# Nanobody substitutions against a surface-adhesin protein E-like domain-containing protein

Target, from Pseudomonadota: MNKLITVILGLLLSSACYASGNWVKIMENEDAVLFLDKDSITQTQVEHVKRAELIFNNKKNAYSTVTVYEINCKSKQDHRVKISDYEKADAQGKLLGSQVINEPLEPADQRAVDLICH

Starting nanobody, numbered sequentially along the chain: QVQLQESGGGLVQAGDSLRLSCTTSGSTPYIPYKGWFRQAPGEEREFGASINRWGYSAYADSVKGRFTISRDNAKNTVYLQMNSLKAEDTAVYYCAAVALDPGSVFEFTYYWGQGTQVTVSS

Predicted structure:
Amino acid sequence: MNKLITVILGLLLSSACYASGNWVKIMENEDAVLFLDKDSITQTQVEHVKRAELIFNNKKNAYSTVTVYEINCKSKQDHRVKISDYEKADAQGKLLGSQVINEPLEPADQRAVDLICH
Amino acid sequence: QVQLQESGGGLVQAGDSLRLSCTTSGSTPYIPYKGWFRQAPGEEREFGASINRWGYSAYADSVKGRFTISRDNAKNTVYLQMNSLKAEDTAVYYCAAVALDPGSVFEFTYYWGQGTQVTVSS
């Protein structure tokens, strides 16, 4: 009597992936950490310009800040275009508010070019 | 280019209250968090309280219920109301701001005040 018990359990990993995301740690100190969300990287309507999200967590409290970031992969200049604050770490909980910002373009960090412009 | 100026420190007795102020000057496009850290003699600097630009606050367990952080955006000032002070609250209190500077999208910067001494005698 053979039983067909080798049936799937792949669902448990998907929740962990969504919670942590495909995030790369960019900078960390004792009090805070900054991540790039690699799954947020998209091509914009402007040639050579890509968009991504960075997540800032304060380790000492439950707030997070998400910035929308744009990089021109040809000129290698970038800036933030939007900032949003969340009630909990990891961009979780209620959106507390957001602000479109108009930062000047600046030379991009080489890490940003390497992570985003390929 | 962010400058922080603390005031309001001093010598008080256990059970007393004290209010610290921190005024931010200079230019920066965005400061998501401001807060208070403290350092007792011979100890590492520790988190006390923080407030984001929407007025949401967080506290270390050691001060929760006794300390209240608040802000006045018109004055670029954050306050720390410290009630029921204890001898173990004796420390230099530092104002801090986290800035997302335009030239450093892949970075964040902490700016620190010079500190103000709070001494609580028994």
């Amino acid at each position: 009597m053979n039983k067909l018990i080798t049936v799937i359990l792949g669902l448990l990993l998907s929740s962990a992936c969504y919670a942590s995301g495909n995030w790369v740690k960019i900078m960390e100190n004792e009090d805070a950490v900054l991540f790039l969300d690699k799954d947020s990287i998209t091509q914009t309507q402007v040639e050579h310009v890509k968009r991504a999200e960075l997540i800032f967590n304060n380790k000492k409290n439950a707030y997070s800040t998400v910035t929308v970031y744009e990089i021109n992969c040809k000129s290698k200049q970038d800036h933030r275009v939007k900032i949003s604050d969340y009630e909990k770490a990891d961009a979780q909980g209620k959106l507390l508010g957001s602000q479109v910002i108009n930062e000047p373009l600046e030379p991009a960090d080489q890490r940003a070019v390497d992570l985003i412009c390929h | 280019q962010v400058q922080l100026q603390e005031s309001g420190g001093g010598l008080v007795q256990a059970g007393d209250s004290l209010r610290l102020s921190c005024t931010t000057s200079g230019s920066t496009p965005y400061i998501p968090y401001k807060g208070w850290f403290r350092q007792a003699p011979g100890e590492e600097r520790e988190f006390g309280a923080s407030i984001n630009r929407w007025g949401y606050s967080a506290y270390a367990d050691s001060v929760k219920g006794r300390f209240t952080i608040s802000r006045d955006n018109a004055k670029n000032t954050v306050y720390l109301q410290m009630n029921s002070l204890k001898a173990e609250d004796t420390a230099v209190y530092y104002c801090a701001a986290v800035a997302l500077d335009p030239g450093s999208v892949f970075e964040f910067t902490y700016y620190w005040g010079q500190g103000t001494q709070v001494t609580v005698s028994s």

Every structure and effect here is computed, not measured, and comes from comparing predicted interfaces.

## The CDR3 loop

Round 1. What does Phe106Asp do in the binder's CDR3?

Result: The modelled interaction gets much weaker, and no reliable pose emerges. Phe106 nestles among the target's Ile26, Leu54, Tyr69, Asp109, Arg111 and Ala112. A short, charged side chain probably cannot fill this largely hydrophobic pocket.

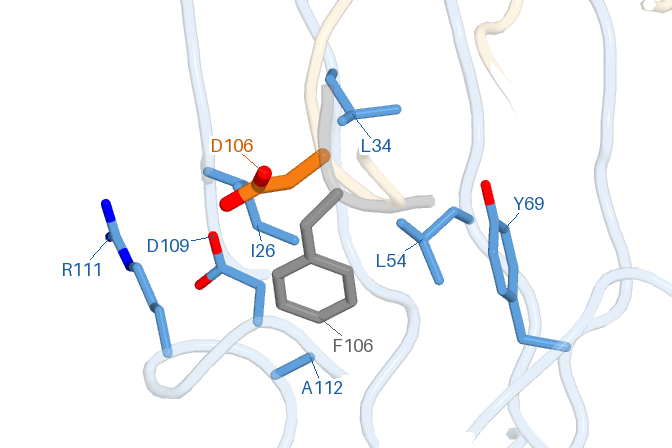
Phe106Asp near the target's Ile26, Leu54 and Tyr69, with the old side chain gray, the new one orange and target residues blue. Each close-up shows one of several predicted models, with close polar atoms joined by dashes; only those that persist from model to model count as bonds in the text.

Round 2. How does Pro102Ser compare with the starting baseline?

Result: Predicted binding is essentially unchanged, so proline stays. It rests against the target's Glu103, whereas serine only grazes Arg80, suggesting that the proline contact contributes little.

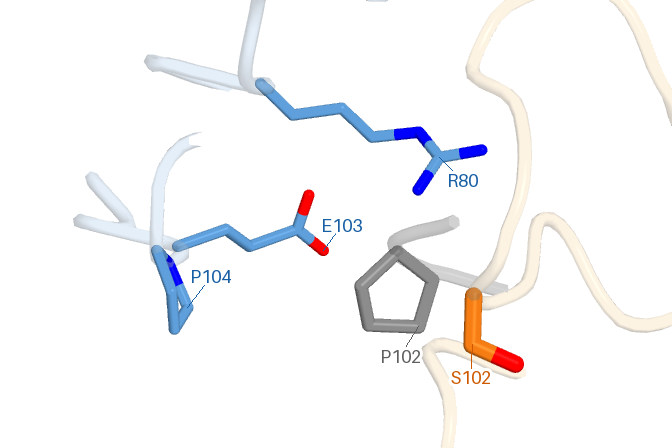
Pro102Ser with the target's Arg80, Glu103 and Pro104.

Round 3. What follows from Ser104Asn?

Result: The nanobody is predicted to bind more tightly, and Asn104 joins the baseline. Serine hydrogen-bonds through its backbone to the target's Arg80. Asparagine instead lies against Asp109 and hydrogen-bonds to it, plausibly because its longer amide side chain can reach the carboxylate.

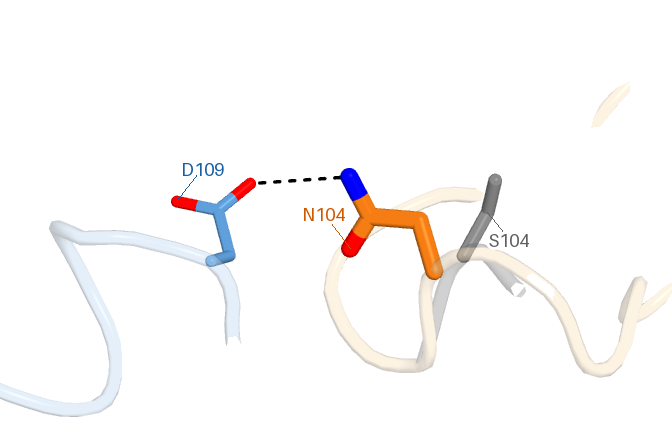
Ser104Asn beside the target's Asp109.

## Around the target's Phe56 and Tyr63

Round 4. How does Pro32Ala in CDR1 fare?

Result: The modelled interaction gets stronger, and Ala32 is carried forward. Proline only brushes the target's Tyr63 and Thr65, but alanine meets Phe56, as the binder's Leu100 now does too. Removing proline's rigid ring may let the loops settle around that aromatic side chain.

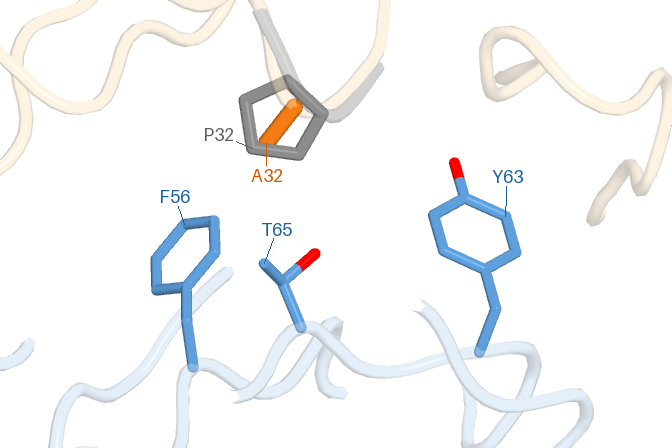
Pro32Ala with the target's Phe56, Tyr63 and Thr65.

Round 5. What happens with Val98Phe in CDR3?

Result: This variant is predicted to bind far more weakly. Phenylalanine keeps valine's contact with the target's Phe56 and reaches the target's Ala32. However, the binder's Ala32 and Tyr33 both lose Phe56, as though the ring crowds them out.

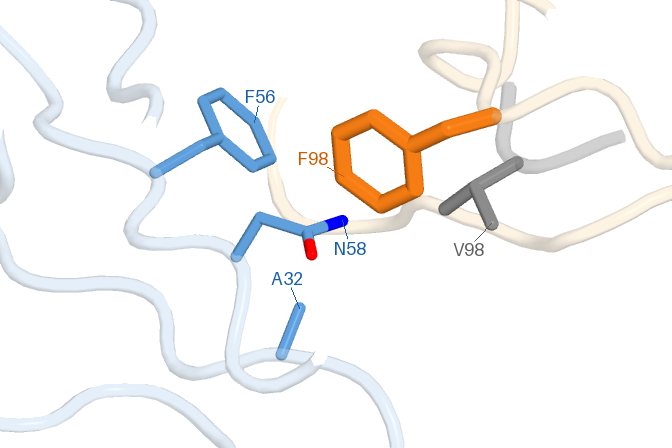
Val98Phe with the target's Ala32, Phe56 and Asn58.

Round 6. What about Ser50Tyr in CDR2?

Result: The modelled interaction weakens sharply. Serine's hydrogen bond to the target's Tyr63 gives way to packing against Asn58 and Tyr63, while the binder's Leu100 loses Phe56. The larger side chain seems a poor exchange for a compact polar contact.

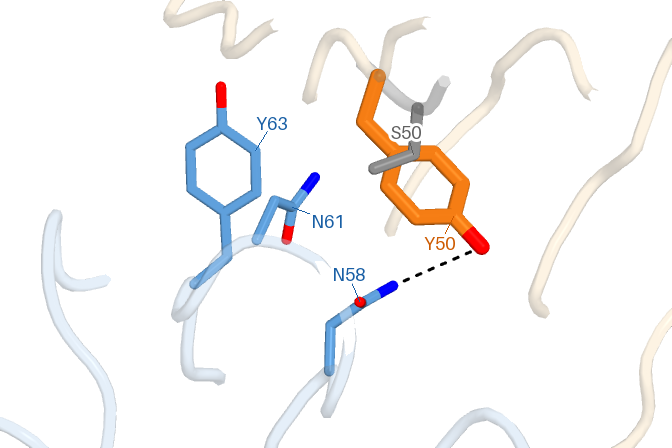
Ser50Tyr with the target's Asn58, Asn61 and Tyr63.

Round 7. Where does Val98Leu leave the design?

Result: Predicted binding is weaker, though the drop is smaller than with phenylalanine. Leucine still touches the target's Phe56, but the binder's Tyr33 loses Phe56 and Tyr63, and Ser50 loses its hydrogen bond. Both larger residues apparently disturb their neighbours, and Val98 remains.

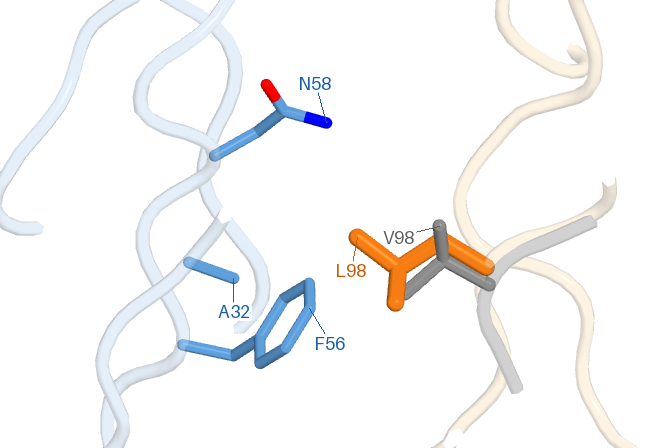
Val98Leu with the target's Ala32, Phe56 and Asn58.

## Aromatic positions in CDR3 and CDR1

Round 8. What does the uncharged substitution Phe106Gln do?

Result: The modelled interaction gets much weaker, again without a dependable pose. The likely problem is therefore broader than aspartate's charge: a neutral amide also fails to replace the ring against the target's Ile26, Leu54 and Tyr69.

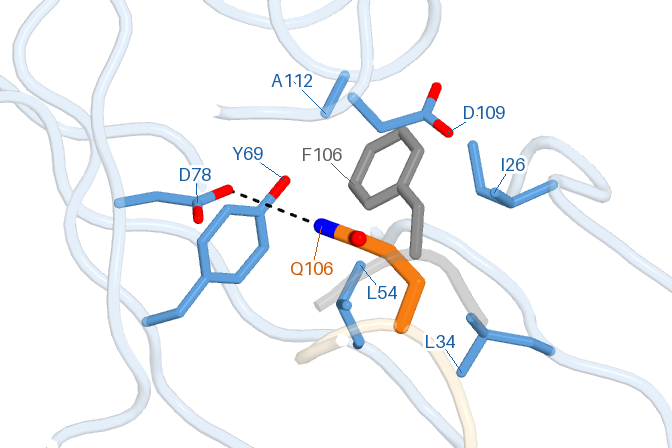
Phe106Gln near the target's Ile26, Leu54 and Tyr69.

Round 9. How does the binder respond to Tyr33Gly in CDR1?

Result: It is predicted to bind more weakly, so tyrosine is retained. The ring spans the target's Phe56, Asn58 and Tyr63, whereas glycine scarcely reaches Tyr63. The binder's Ser50 also loses its hydrogen bond, and its Arg53 a salt bridge to the target's Asp85, so the ring may help position CDR2.

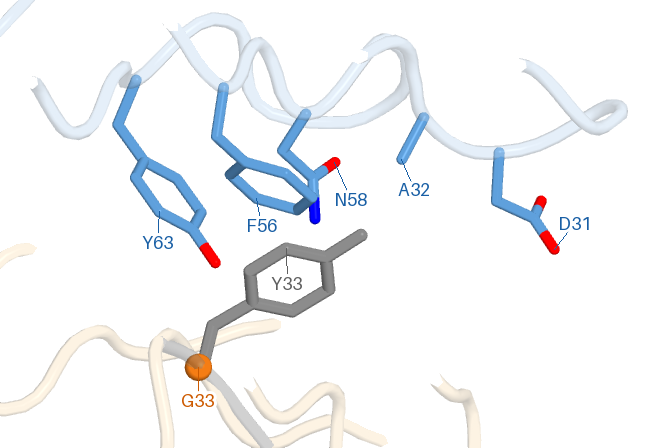
Tyr33Gly with the target's Phe56, Asn58 and Tyr63.

Round 10. And Tyr30Ser, in the same loop?

Result: The modelled interaction gets stronger, and Ser30 enters the baseline. Tyrosine lies against the target's Ile83 and hydrogen-bonds to Asp85, while serine only skims Ile83 and Glu103, so local contacts do not explain the gain. It may come from CDR3, where Leu100 now leans on the target's Arg80, the Asn104 backbone hydrogen-bonds to Arg80, and Phe106 reaches Leu115.

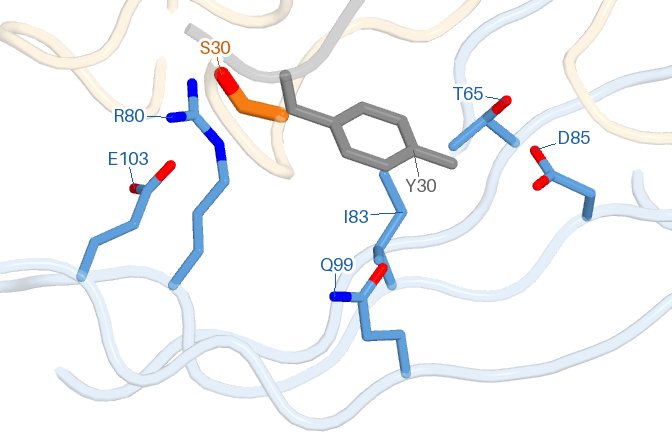
Tyr30Ser with the target's Arg80, Ile83, Asp85 and Glu103.

## Along CDR3

Round 11. What is the effect of Gly103Met?

Result: The modelled interaction holds about steady, and glycine stays. Glycine hardly touches the target's Glu106, and methionine makes only glancing contact with Glu106 and Pro107. The added side chain appears to find little to grip.

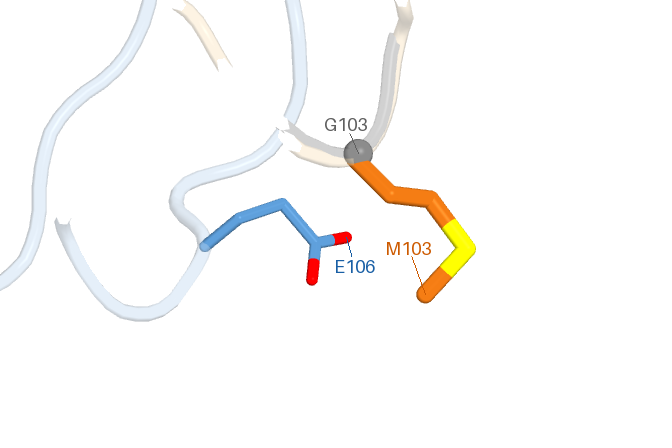
Gly103Met beside the target's Glu106.

Round 12. How does Asp101Phe turn out?

Result: Predicted binding becomes far weaker. Both residues hydrogen-bond through the backbone to the target's Arg80, so the direct contact offers no explanation. Elsewhere, the binder's Leu100 loses its packing against Arg80 and its framework Phe37 loses the target's Asp31, hinting that aspartate supports the loop's shape.

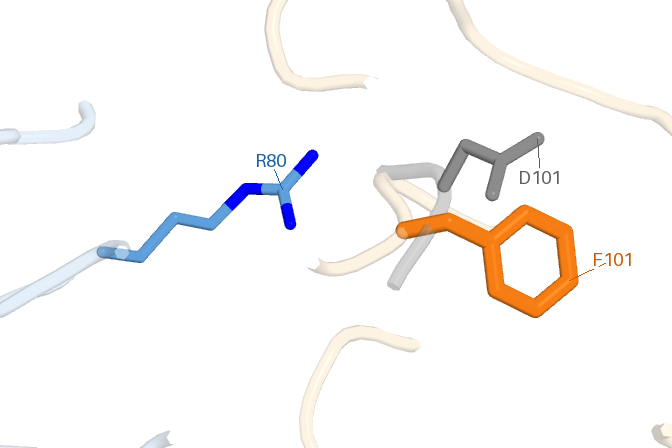
Asp101Phe beside the target's Arg80.

Round 13. What comes of Phe106Asn?

Result: The variant is predicted to bind much more weakly, and its pose is uncertain. Like aspartate and glutamine, asparagine is polar and probably ill-suited to the target pocket, which now includes Leu115. Other hydrophobic residues are untested here.

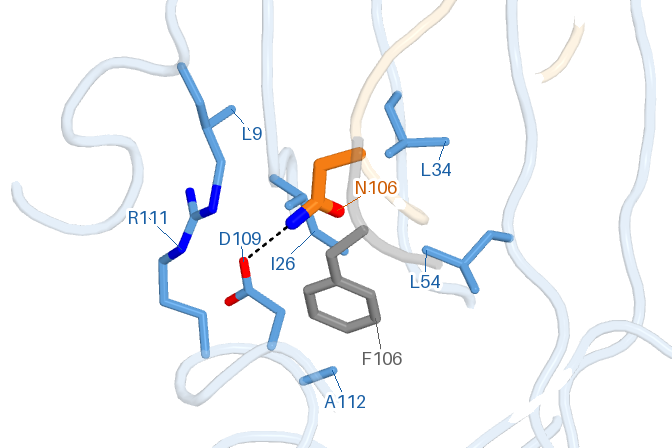
Phe106Asn near the target's Ile26, Leu54 and Ala112.

Round 14. What does Phe108Met change?

Result: The modelled interaction gets far weaker. Phe108 covers the target's Met27, Glu28, Asn29, Ala32, Val33, Leu34 and Phe56, of which methionine keeps only Phe56. The binder's Ala32 and Tyr33 lose Phe56 as well. Hydrophobicity alone seems insufficient where a broad, flat ring fits.

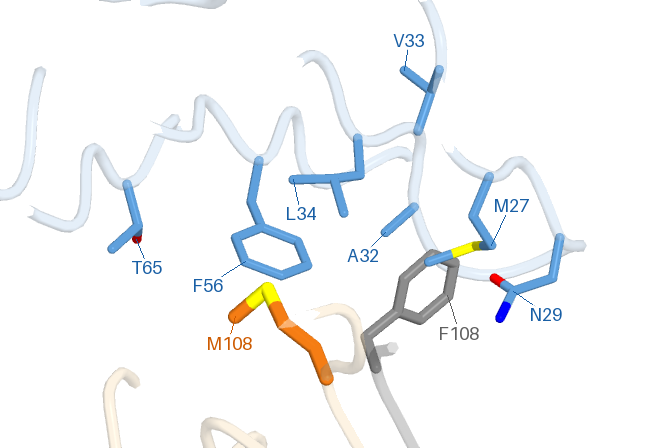
Phe108Met with the target's Met27, Asn29, Leu34 and Phe56.

## The CDR2 loop

Round 15. How does Ser50Lys compare with the baseline?

Result: Much weaker binding is predicted. Lysine lies against the target's Tyr63 without serine's hydrogen bond, and the binder's Phe37 loses the target's Asp31. Together with Ser50Tyr, this suggests that the site suits a small polar residue.

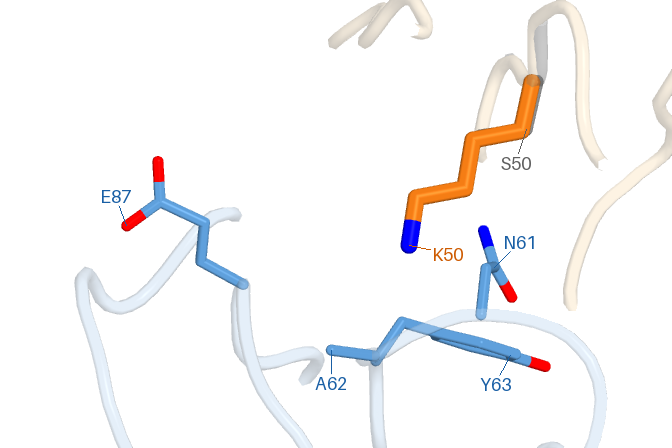
Ser50Lys near the target's Asn61 and Tyr63, with the old binder laid onto the new pose.

Round 16. What happens with the binder's Tyr56Arg?

Result: The modelled interaction gets weaker. Tyrosine rests on the target's Tyr63, Glu87 and Leu96. Arginine keeps Tyr63 and Leu96 but hydrogen-bonds to the Glu87 backbone without forming a salt bridge. A flexible chain may cover this surface less well than a ring.

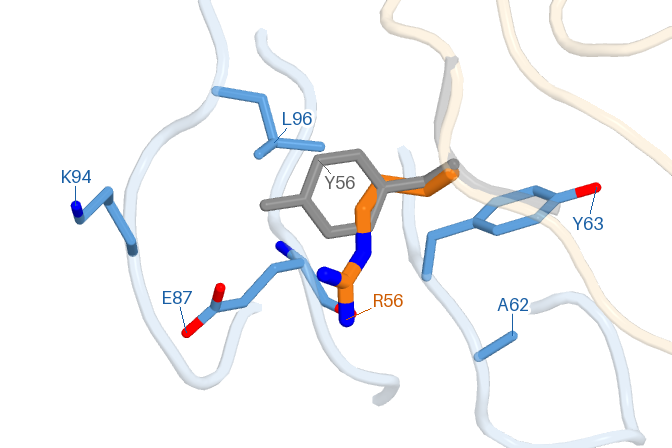
Tyr56Arg with the target's Tyr63, Glu87 and Leu96.

Round 17. What does Ser57Arg do next door?

Result: The nanobody is predicted to bind far more weakly. Serine only brushes the target's Ala62 and Tyr63, and arginine only Tyr63, which explains little. A wider shift may be responsible, since the binder's Ala32, Phe37 and Ala58 lose the target's Phe56, Asp31 and Lys60, respectively.

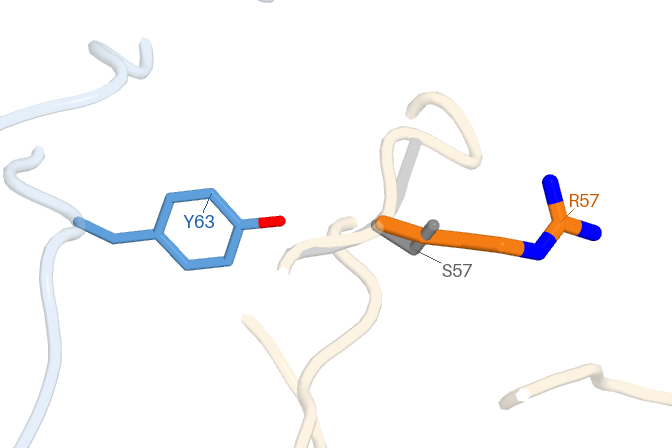
Ser57Arg near the target's Tyr63, with the old binder laid onto the new pose.

Round 18. How does the binder's Tyr56Ile fare?

Result: The modelled interaction gets much weaker. Isoleucine gives up tyrosine's packing on the target's Tyr63, Glu87 and Leu96, making just a backbone hydrogen bond to Asn61. The binder's Tyr33 also loses the target's Phe56 and Tyr63. Reach seems to matter, since the longer arginine preserves more contact and costs less.

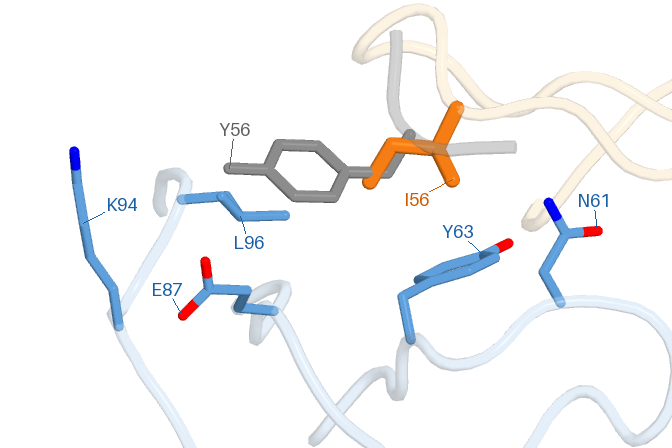
Tyr56Ile with the target's Asn61, Tyr63, Glu87 and Leu96.

## What the target wants from a binder

The best design is the baseline from round 10, Tyr30Ser + Pro32Ala + Ser104Asn. It has a confidently modelled interface and is predicted to bind far more tightly than the starting nanobody.

Its sequence is: QVQLQESGGGLVQAGDSLRLSCTTSGSTPSIAYKGWFRQAPGEEREFGASINRWGYSAYADSVKGRFTISRDNAKNTVYLQMNSLKAEDTAVYYCAAVALDPGNVFEFTYYWGQGTQVTVSS

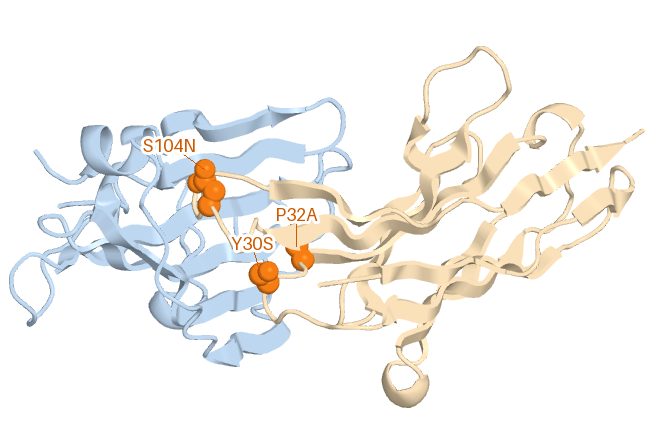
The whole final complex, with the target pale blue, the binder pale orange and side chains that differ from the start as orange spheres.

The predictions favor aromatic anchors on the binder. Phe106 fills the target pocket around Ile26, Leu54 and Tyr69, and Phe108 covers Met27, Leu34 and Phe56. The binder's Tyr33 spans the target's Phe56 and Tyr63, while its Tyr56 spans Tyr63 and Leu96.

Around these anchors, they favor compact binder residues: Ala32 and Val98 against the target's Phe56, Ser50 hydrogen-bonding to Tyr63, and serine at positions 30 and 57. In CDR3, they favor keeping Asp101 and placing an amide at 104 to meet the target's Asp109. Binder positions 102 and 103 appear more tolerant.

The changes to avoid, by these predictions, are polar residues at binder position 106, loss of the rings at 33, 56 and 108, and added bulk at 50, 57, 98 or 101.